# Side-chain requirements for a minibinder against an S4 domain protein

A binder must recover the cost of stripping water from its target, which is difficult where charged and nonpolar groups lie side by side. The target here, a bacterial RNA-binding S4 domain-containing protein, presents such a mixture, and the starting design is a helical minibinder of 73 residues.

Target sequence: MSEPTDVPIRDDSIRLGQFLKLANLVESGAEAKPVIAAGEVRVNGETELRRGRQLREGDVVELGGQATRVTKGEGEIDVPW

Starting binder sequence: SAAEKRRNLNWVRSSLYRALERKKRDNGRYPSRETARVDLPNALLKELKRRGIRMSKKLIARQVKSVVDDLMQ

Modelled complex:
């Protein structure tokens, strides 16, 4: 079982649809709606059908074999060194 | 908005400091100035695109130079 990749948010919560885009699990919010409606997204191990589901620090979101965890923080840039 | 722009610039600068300090902490030294001036703008552009934030390459280069000059003199 692989560890979820941490994805920091700056606010206390974020909507599921916005989070999928932030975490780079979809290319756009327009892509988030159909994958959520199709039941392809899990939150904390359970299928979530609402694009507006509020996520908070500690929540785990899964799509397409990728698991991400909502964390609180500023985020890092991805340098090759 | 002006407030959002200031917030994004502050994040850009703090991100640059954190990346350089992490490298120094992990490897005992900063990257070369030349490497930093190439790699930091590229990493910033990638992350800003992911966040949906538009910022000119000229402004980004100016921030990178400022931070590199501050830390690596």
């Amino acid at each position: 079982m692989s560890e979820p990749t941490d994805v920091p948010i700056r606010d206390d919560s974020i909507r599921l649809g916005q989070f999928l885009k932030l975490a780079n699990l979809v290319e756009s919010g327009a892509e988030a709606k159909p994958v959520i409606a199709a039941g392809e997204v899990r939150v904390n191990g359970e299928t979530e059908l609402r694009r507006g589901r509020q996520l908070r620090e500690g929540d785990v979101v899964e799509l397409g074999g990728q698991a991400t965890r909502v964390t609180k923080g500023e985020g890092e840039i991805d340098v090759p060194w | 908005s002006a407030a959002e722009k200031r917030r994004n610039l502050n994040w850009v600068r703090s991100s640059l400091y954190r990346a350089l300090e992490r490298k120094k902490r992990d490897n005992g030294r900063y990257p070369s100035r030349e490497t930093a001036r190439v790699d930091l703008p590229n990493a910033l552009l990638k992350e800003l695109k992911r966040r949906g934030i538009r910022m000119s390459k000229k402004l980004i280069a100016r921030q990178v130079k400022s931070v590199v000059d501050d830390l690596m003199q």

All structures and effects on binding are computed, not measured. Each trial mutates the current lead, initially the starting binder.

## Trial 1. N10L

The model suggests that N10L leaves affinity much higher than before. On binder helix 1, N10 has no stable partner, whereas leucine rests against target T5, V7 and A23, probably burying nonpolar surface. Binder R6 and R13 also gain hydrogen bonds to the target. This variant becomes the current lead.

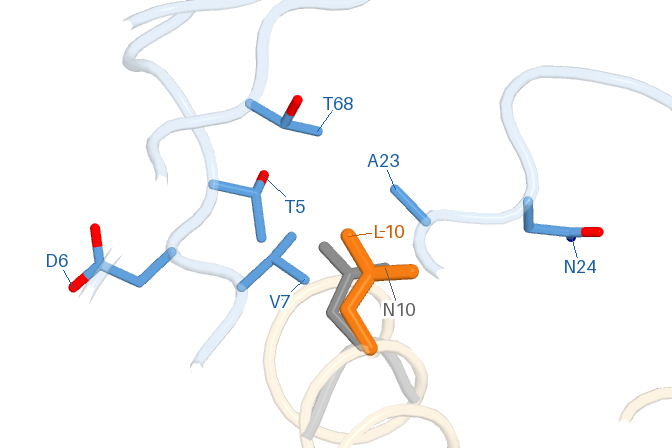
N10L near target T5, V7 and A23, with the old binder laid onto the new pose (old side chain gray, new orange, target blue). Throughout, dashed lines are the polar contacts of just the one model drawn; a bond that most other predictions lack is treated as absent in the text.

## Trial 2. E21D

If E21D were made, binding would probably be compromised. Binder E21 has no persistent contact, while the shorter aspartate meets target R10. Binder R18 leaves target I9, but the contacts offer no clear explanation.

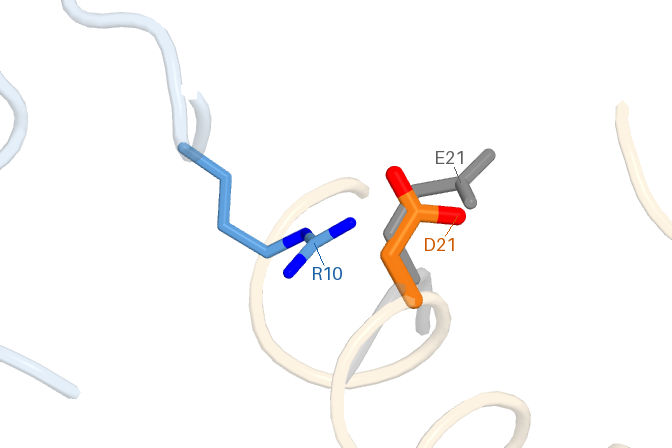
E21D beside target R10.

## Trial 3. R18L+S66D+L71M

For R18L+S66D+L71M, the predicted call is much worse. Binder L18 keeps arginine's contacts with target I9 and R10 but cannot donate its hydrogen bond to the target G75 backbone. That loss may matter, although the largely unengaged binder positions 66 and 71 cannot be excluded.

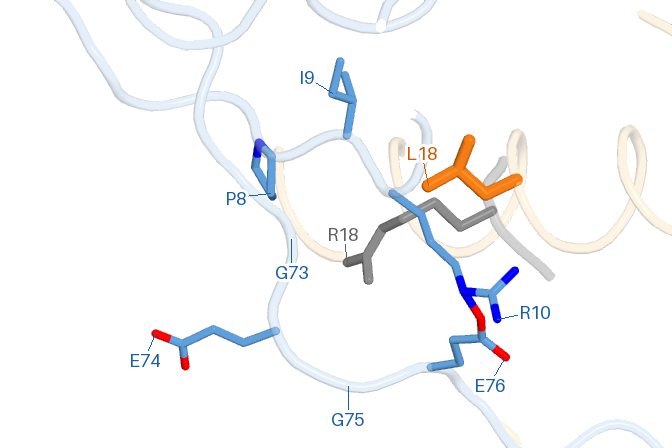
R18L near target I9, R10 and G75.

## Trial 4. D39L

Modelling suggests that D39L lowers affinity. On helix 2, binder D39 contacts target P80 and W81 and hydrogen-bonds to the latter. Leucine retains only the packing against W81, suggesting that an acceptor serves this tryptophan better than added hydrocarbon.

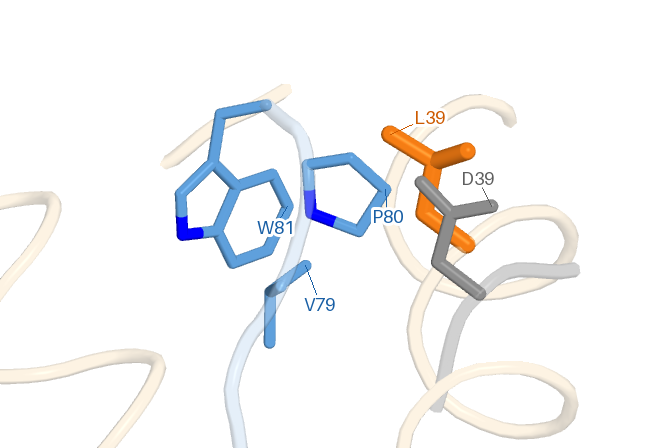
D39L near target V79, P80 and W81.

## Trial 5. D70L

With D70L, binding would probably be greatly improved. On helix 3, binder D70 only grazes the target, whereas leucine settles against target Q18, K21 and L22. It plausibly covers their aliphatic portions without the cost of desolvating a carboxylate. The current lead is now N10L+D70L.

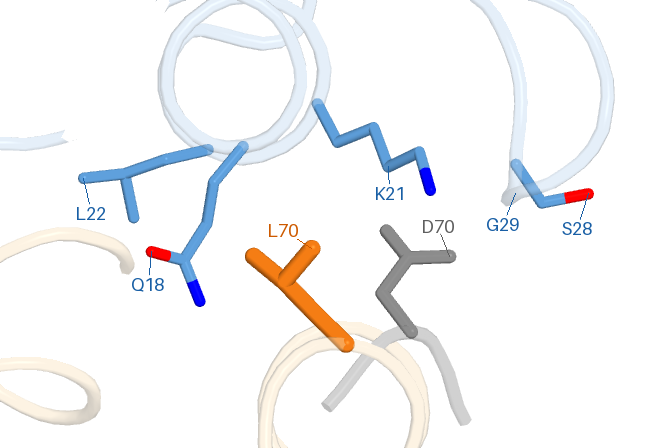
D70L near target Q18, K21 and L22.

## Trial 6. A19V+E21D+D39L

A19V+E21D+D39L receives a computed call of worse. Binder V19 adds target V79 to alanine's contact with I77, and binder D21 gains a salt bridge to target R10. However, the hydrogen bond to target W81 disappears again, and E21D and D39L each fare poorly alone.

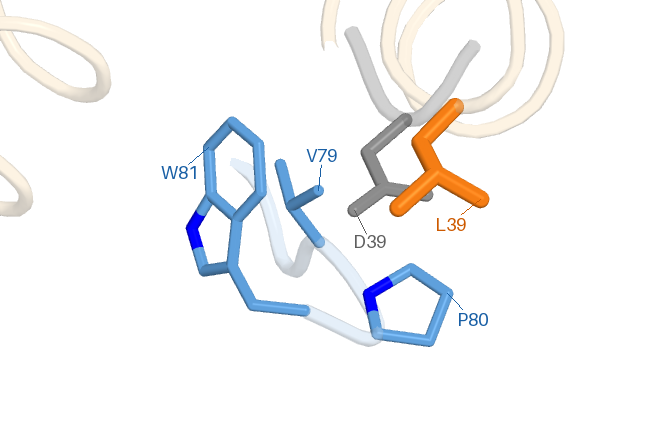
D39L beside target P80 and W81.

## Trial 7. S15A

The model puts affinity lower after S15A. Serine and alanine at this helix 1 position both merely brush target I77, and binder W11 and R18 gain hydrogen bonds to the target backbone. The contacts do not explain the decline.

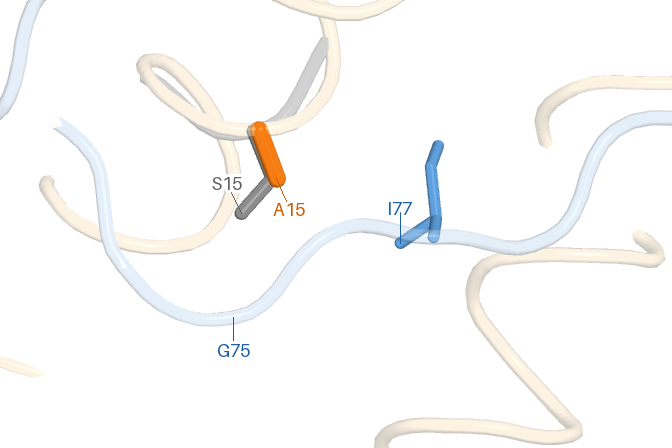
S15A near target G75 and I77.

## Trial 8. E21D+D39L+L71M

Were E21D+D39L+L71M introduced, binding would be expected to weaken. Binder D21 reaches target R10 but stays near the like-charged D11, and binder M71, like leucine, only skims target Q18. The missing hydrogen bond to target W81 is again a possible cause.

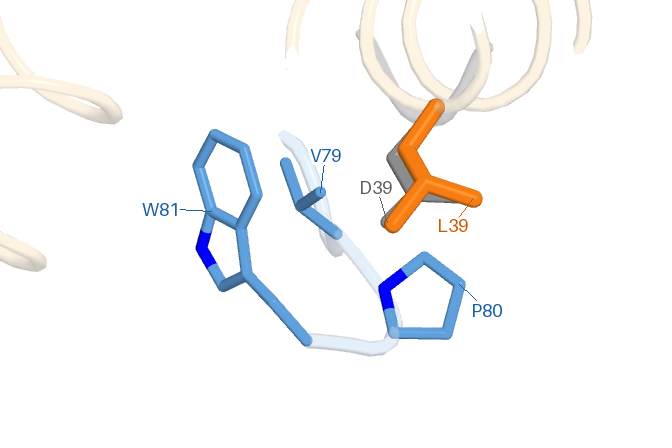
D39L alongside target V79, P80 and W81.

## Trial 9. L10S+A19D+R22Y

The prediction for L10S+A19D+R22Y is much worse, and the binder cannot be placed reliably. In the current lead, these positions meet target T5, V7, A23, I77 and R10. Making nonpolar contacts polar is a plausible cause, but no mutation is isolated.

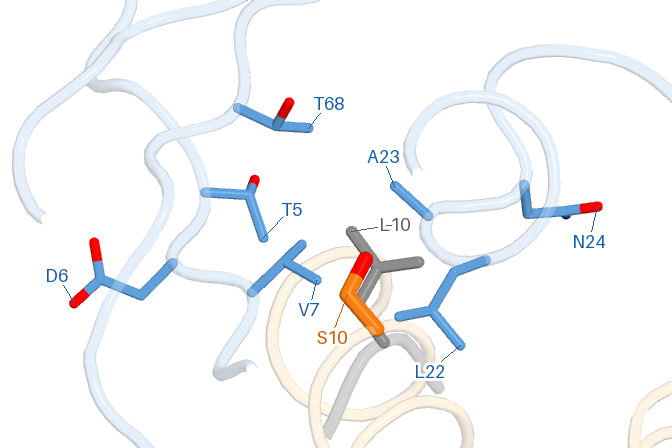
L10S near target T5, V7 and A23.

## Trial 10. E47K

The model suggests that E47K leaves affinity about where it was. Both side chains lie against target I77, and lysine adds a hydrogen bond to the target E76 backbone. Their shared aliphatic stem may matter more than charge. The current lead is unchanged.

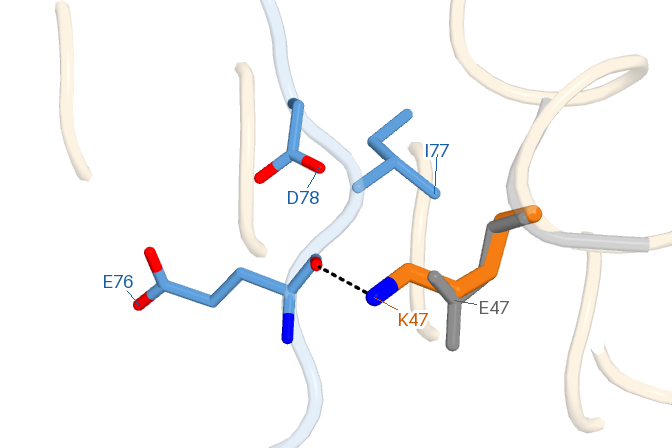
E47K near target E76, I77 and D78.

## Trial 11. Y17V+A19V+A43V

If Y17V+A19V+A43V were made, predicted binding would be severely compromised. No dependable complex emerges. Valine lacks the ring and hydroxyl with which binder Y17 covers target I14 and L22 and hydrogen-bonds to Q18. Enlarging the binder alanines beside target I77 could also cause crowding.

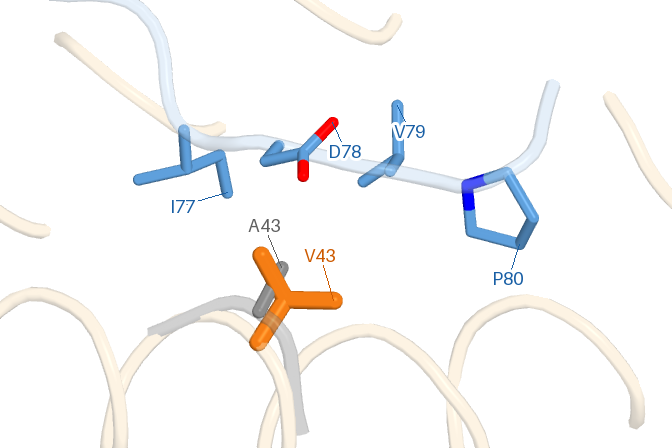
A43V near target I77, D78 and V79, with the variant laid onto the earlier pose.

## Trial 12. L10N

For the reversion L10N, the computed verdict is much worse. Asparagine keeps contact with target V7 and hydrogen-bonds to target T5 and the D6 backbone, but gives up leucine's packing against T5 and A23. Hydrogen bonds apparently cannot replace nonpolar burial here.

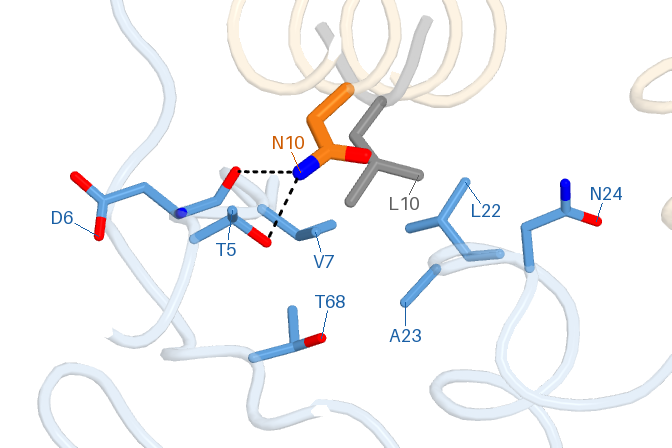
L10N near target T5, D6, V7 and A23.

## Trial 13. R6Y+R22S+E47K

Modelled affinity is higher after R6Y+R22S+E47K. Binder R6 meets target T5 and Q66; tyrosine also reaches target T68 and hydrogen-bonds to the A23 backbone. Binder S22 exchanges arginine's packing against target R10 for hydrogen bonds to R10 and E76, while binder K47 forms a salt bridge with target D78.

Since E47K alone changes little, the gain probably involves one or both of the other mutations. All three enter the current lead.

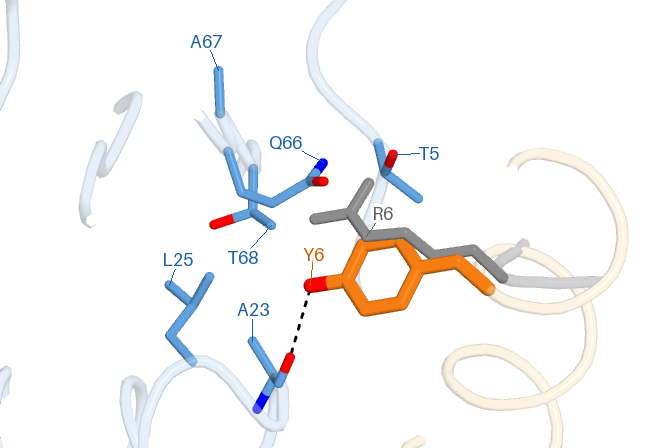
R6Y near target T5, A23, Q66 and T68.

## Trial 14. R13E

R13E would be expected to impair binding severely, and the model finds no reliable arrangement. Binder R13 donates hydrogen bonds to the backbone of target K21 and L22, near the end of a helix. Glutamate cannot donate to those carbonyls, which probably accounts for the loss.

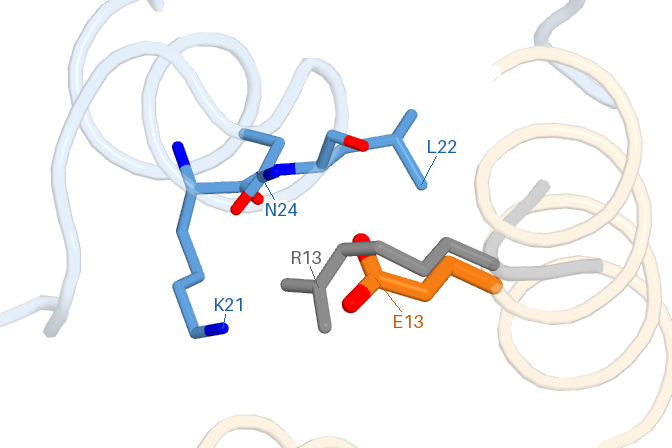
R13E near target K21, L22 and N24.

## Trial 15. E21D

On this lead, the predicted call for E21D is much worse. Binder E21 now lies against target R10 and D11 and hydrogen-bonds to their backbone. Aspartate, one methylene shorter, apparently cannot reach those bonds, yet remains close to the negative charge of target D11.

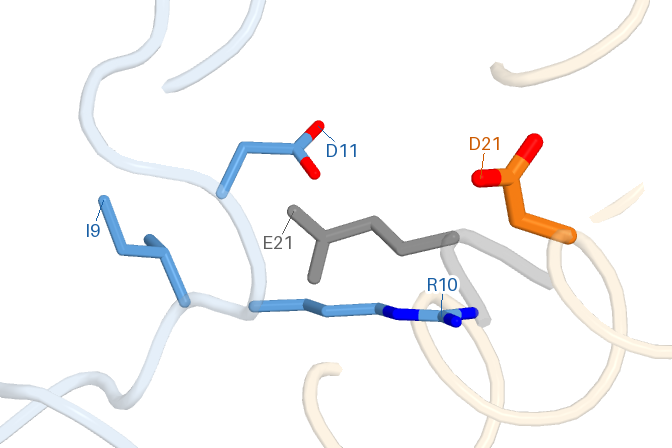
E21D near target I9, R10 and D11.

## Trial 16. L9G+S14T+L44N

The model suggests that L9G+S14T+L44N leaves affinity far lower. Binder G9 loses leucine's contact with target N24, although binder T14 adds target L22 and binder N44 bonds to the target D78 backbone. Glycine may destabilize helix 1, and asparagine may suit target I77 less than leucine does, but these effects cannot be separated.

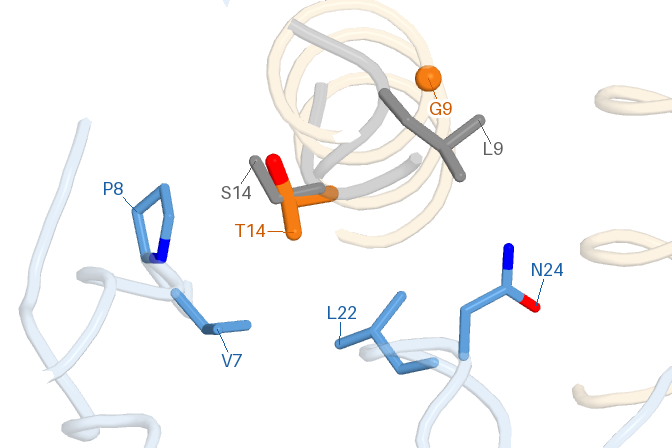
S14T and L9G near target V7, P8, L22 and N24.

## Trial 17. Y6Q+L9A+R13V

With Y6Q+L9A+R13V, binding is predicted to suffer greatly, and the binder's placement becomes uncertain. The mutations remove the ring beside target Q66 and T68, shorten the side chain at target N24, and eliminate arginine's backbone hydrogen bonds. Any of these could contribute.

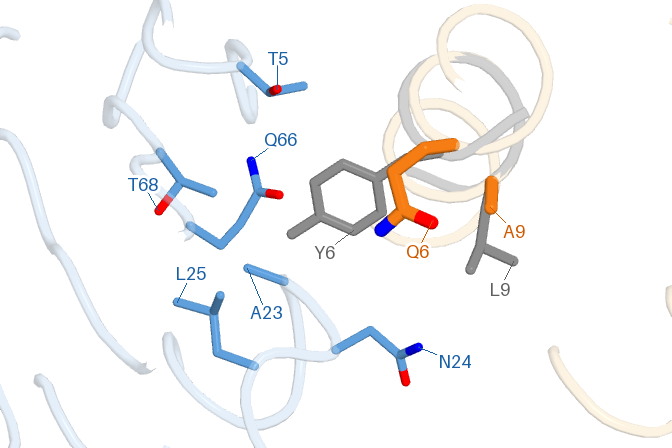
Y6Q and L9A near target N24, Q66 and T68, with the variant laid onto the earlier pose.

## Trial 18. S14N+K23W+L70D

The computed call for S14N+K23W+L70D is much worse, with no trustworthy complex. L70D returns a charge to the position facing target Q18, K21 and L22, reversing an earlier gain. Replacing binder S14 and K23, which meet target P8 and W81 respectively, may add to the loss.

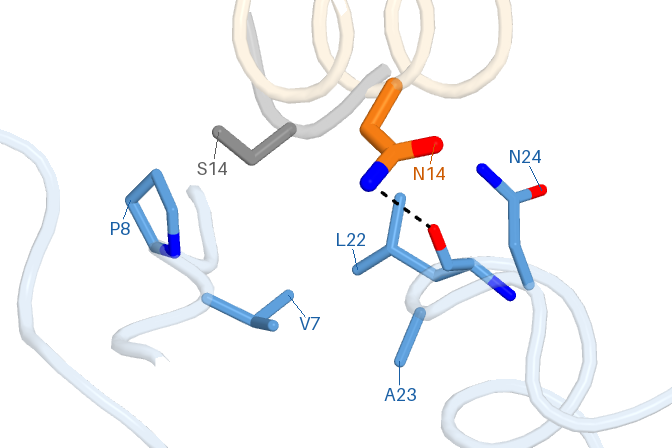
S14N near target V7, P8 and L22.

## What the target asks of a binder

The best design comes from trial 13 and carries R6Y+N10L+R22S+E47K+D70L. Its interface is confidently modelled, and its predicted binding far exceeds that of the starting binder.

Final sequence: SAAEKYRNLLWVRSSLYRALESKKRDNGRYPSRETARVDLPNALLKKLKRRGIRMSKKLIARQVKSVVDLLMQ

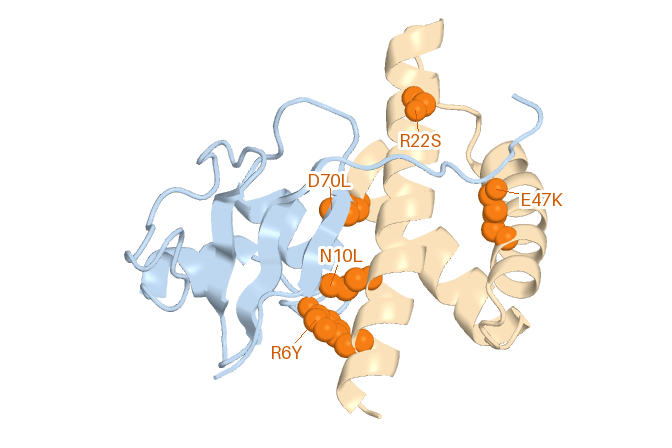
The final complex, with the target pale blue, the binder pale orange and side chains that differ from the start as orange spheres.

The predictions most clearly favor leucine at binder position 10, against target T5 and A23, and at position 70, against target Q18, K21 and L22. They also favor polar groups of suitable reach: binder R13 as a donor to the target backbone, binder E21 as an acceptor from it, and binder D39 as a partner for target W81.

Support for binder Y6, S22 and Y17, and for alanines 19 and 43 and leucine 44 around target I77, is less direct, since these positions change only in combination. Binder position 47 tolerates either charge.

The predictions disfavor asparagine at binder position 10, glutamate at 13, alanine at 15, aspartate at 21 or 70, and leucine at 39. Overall, they favor covering nonpolar patches while preserving well-placed hydrogen bonds, as neither added hydrocarbon nor an added bond helps everywhere.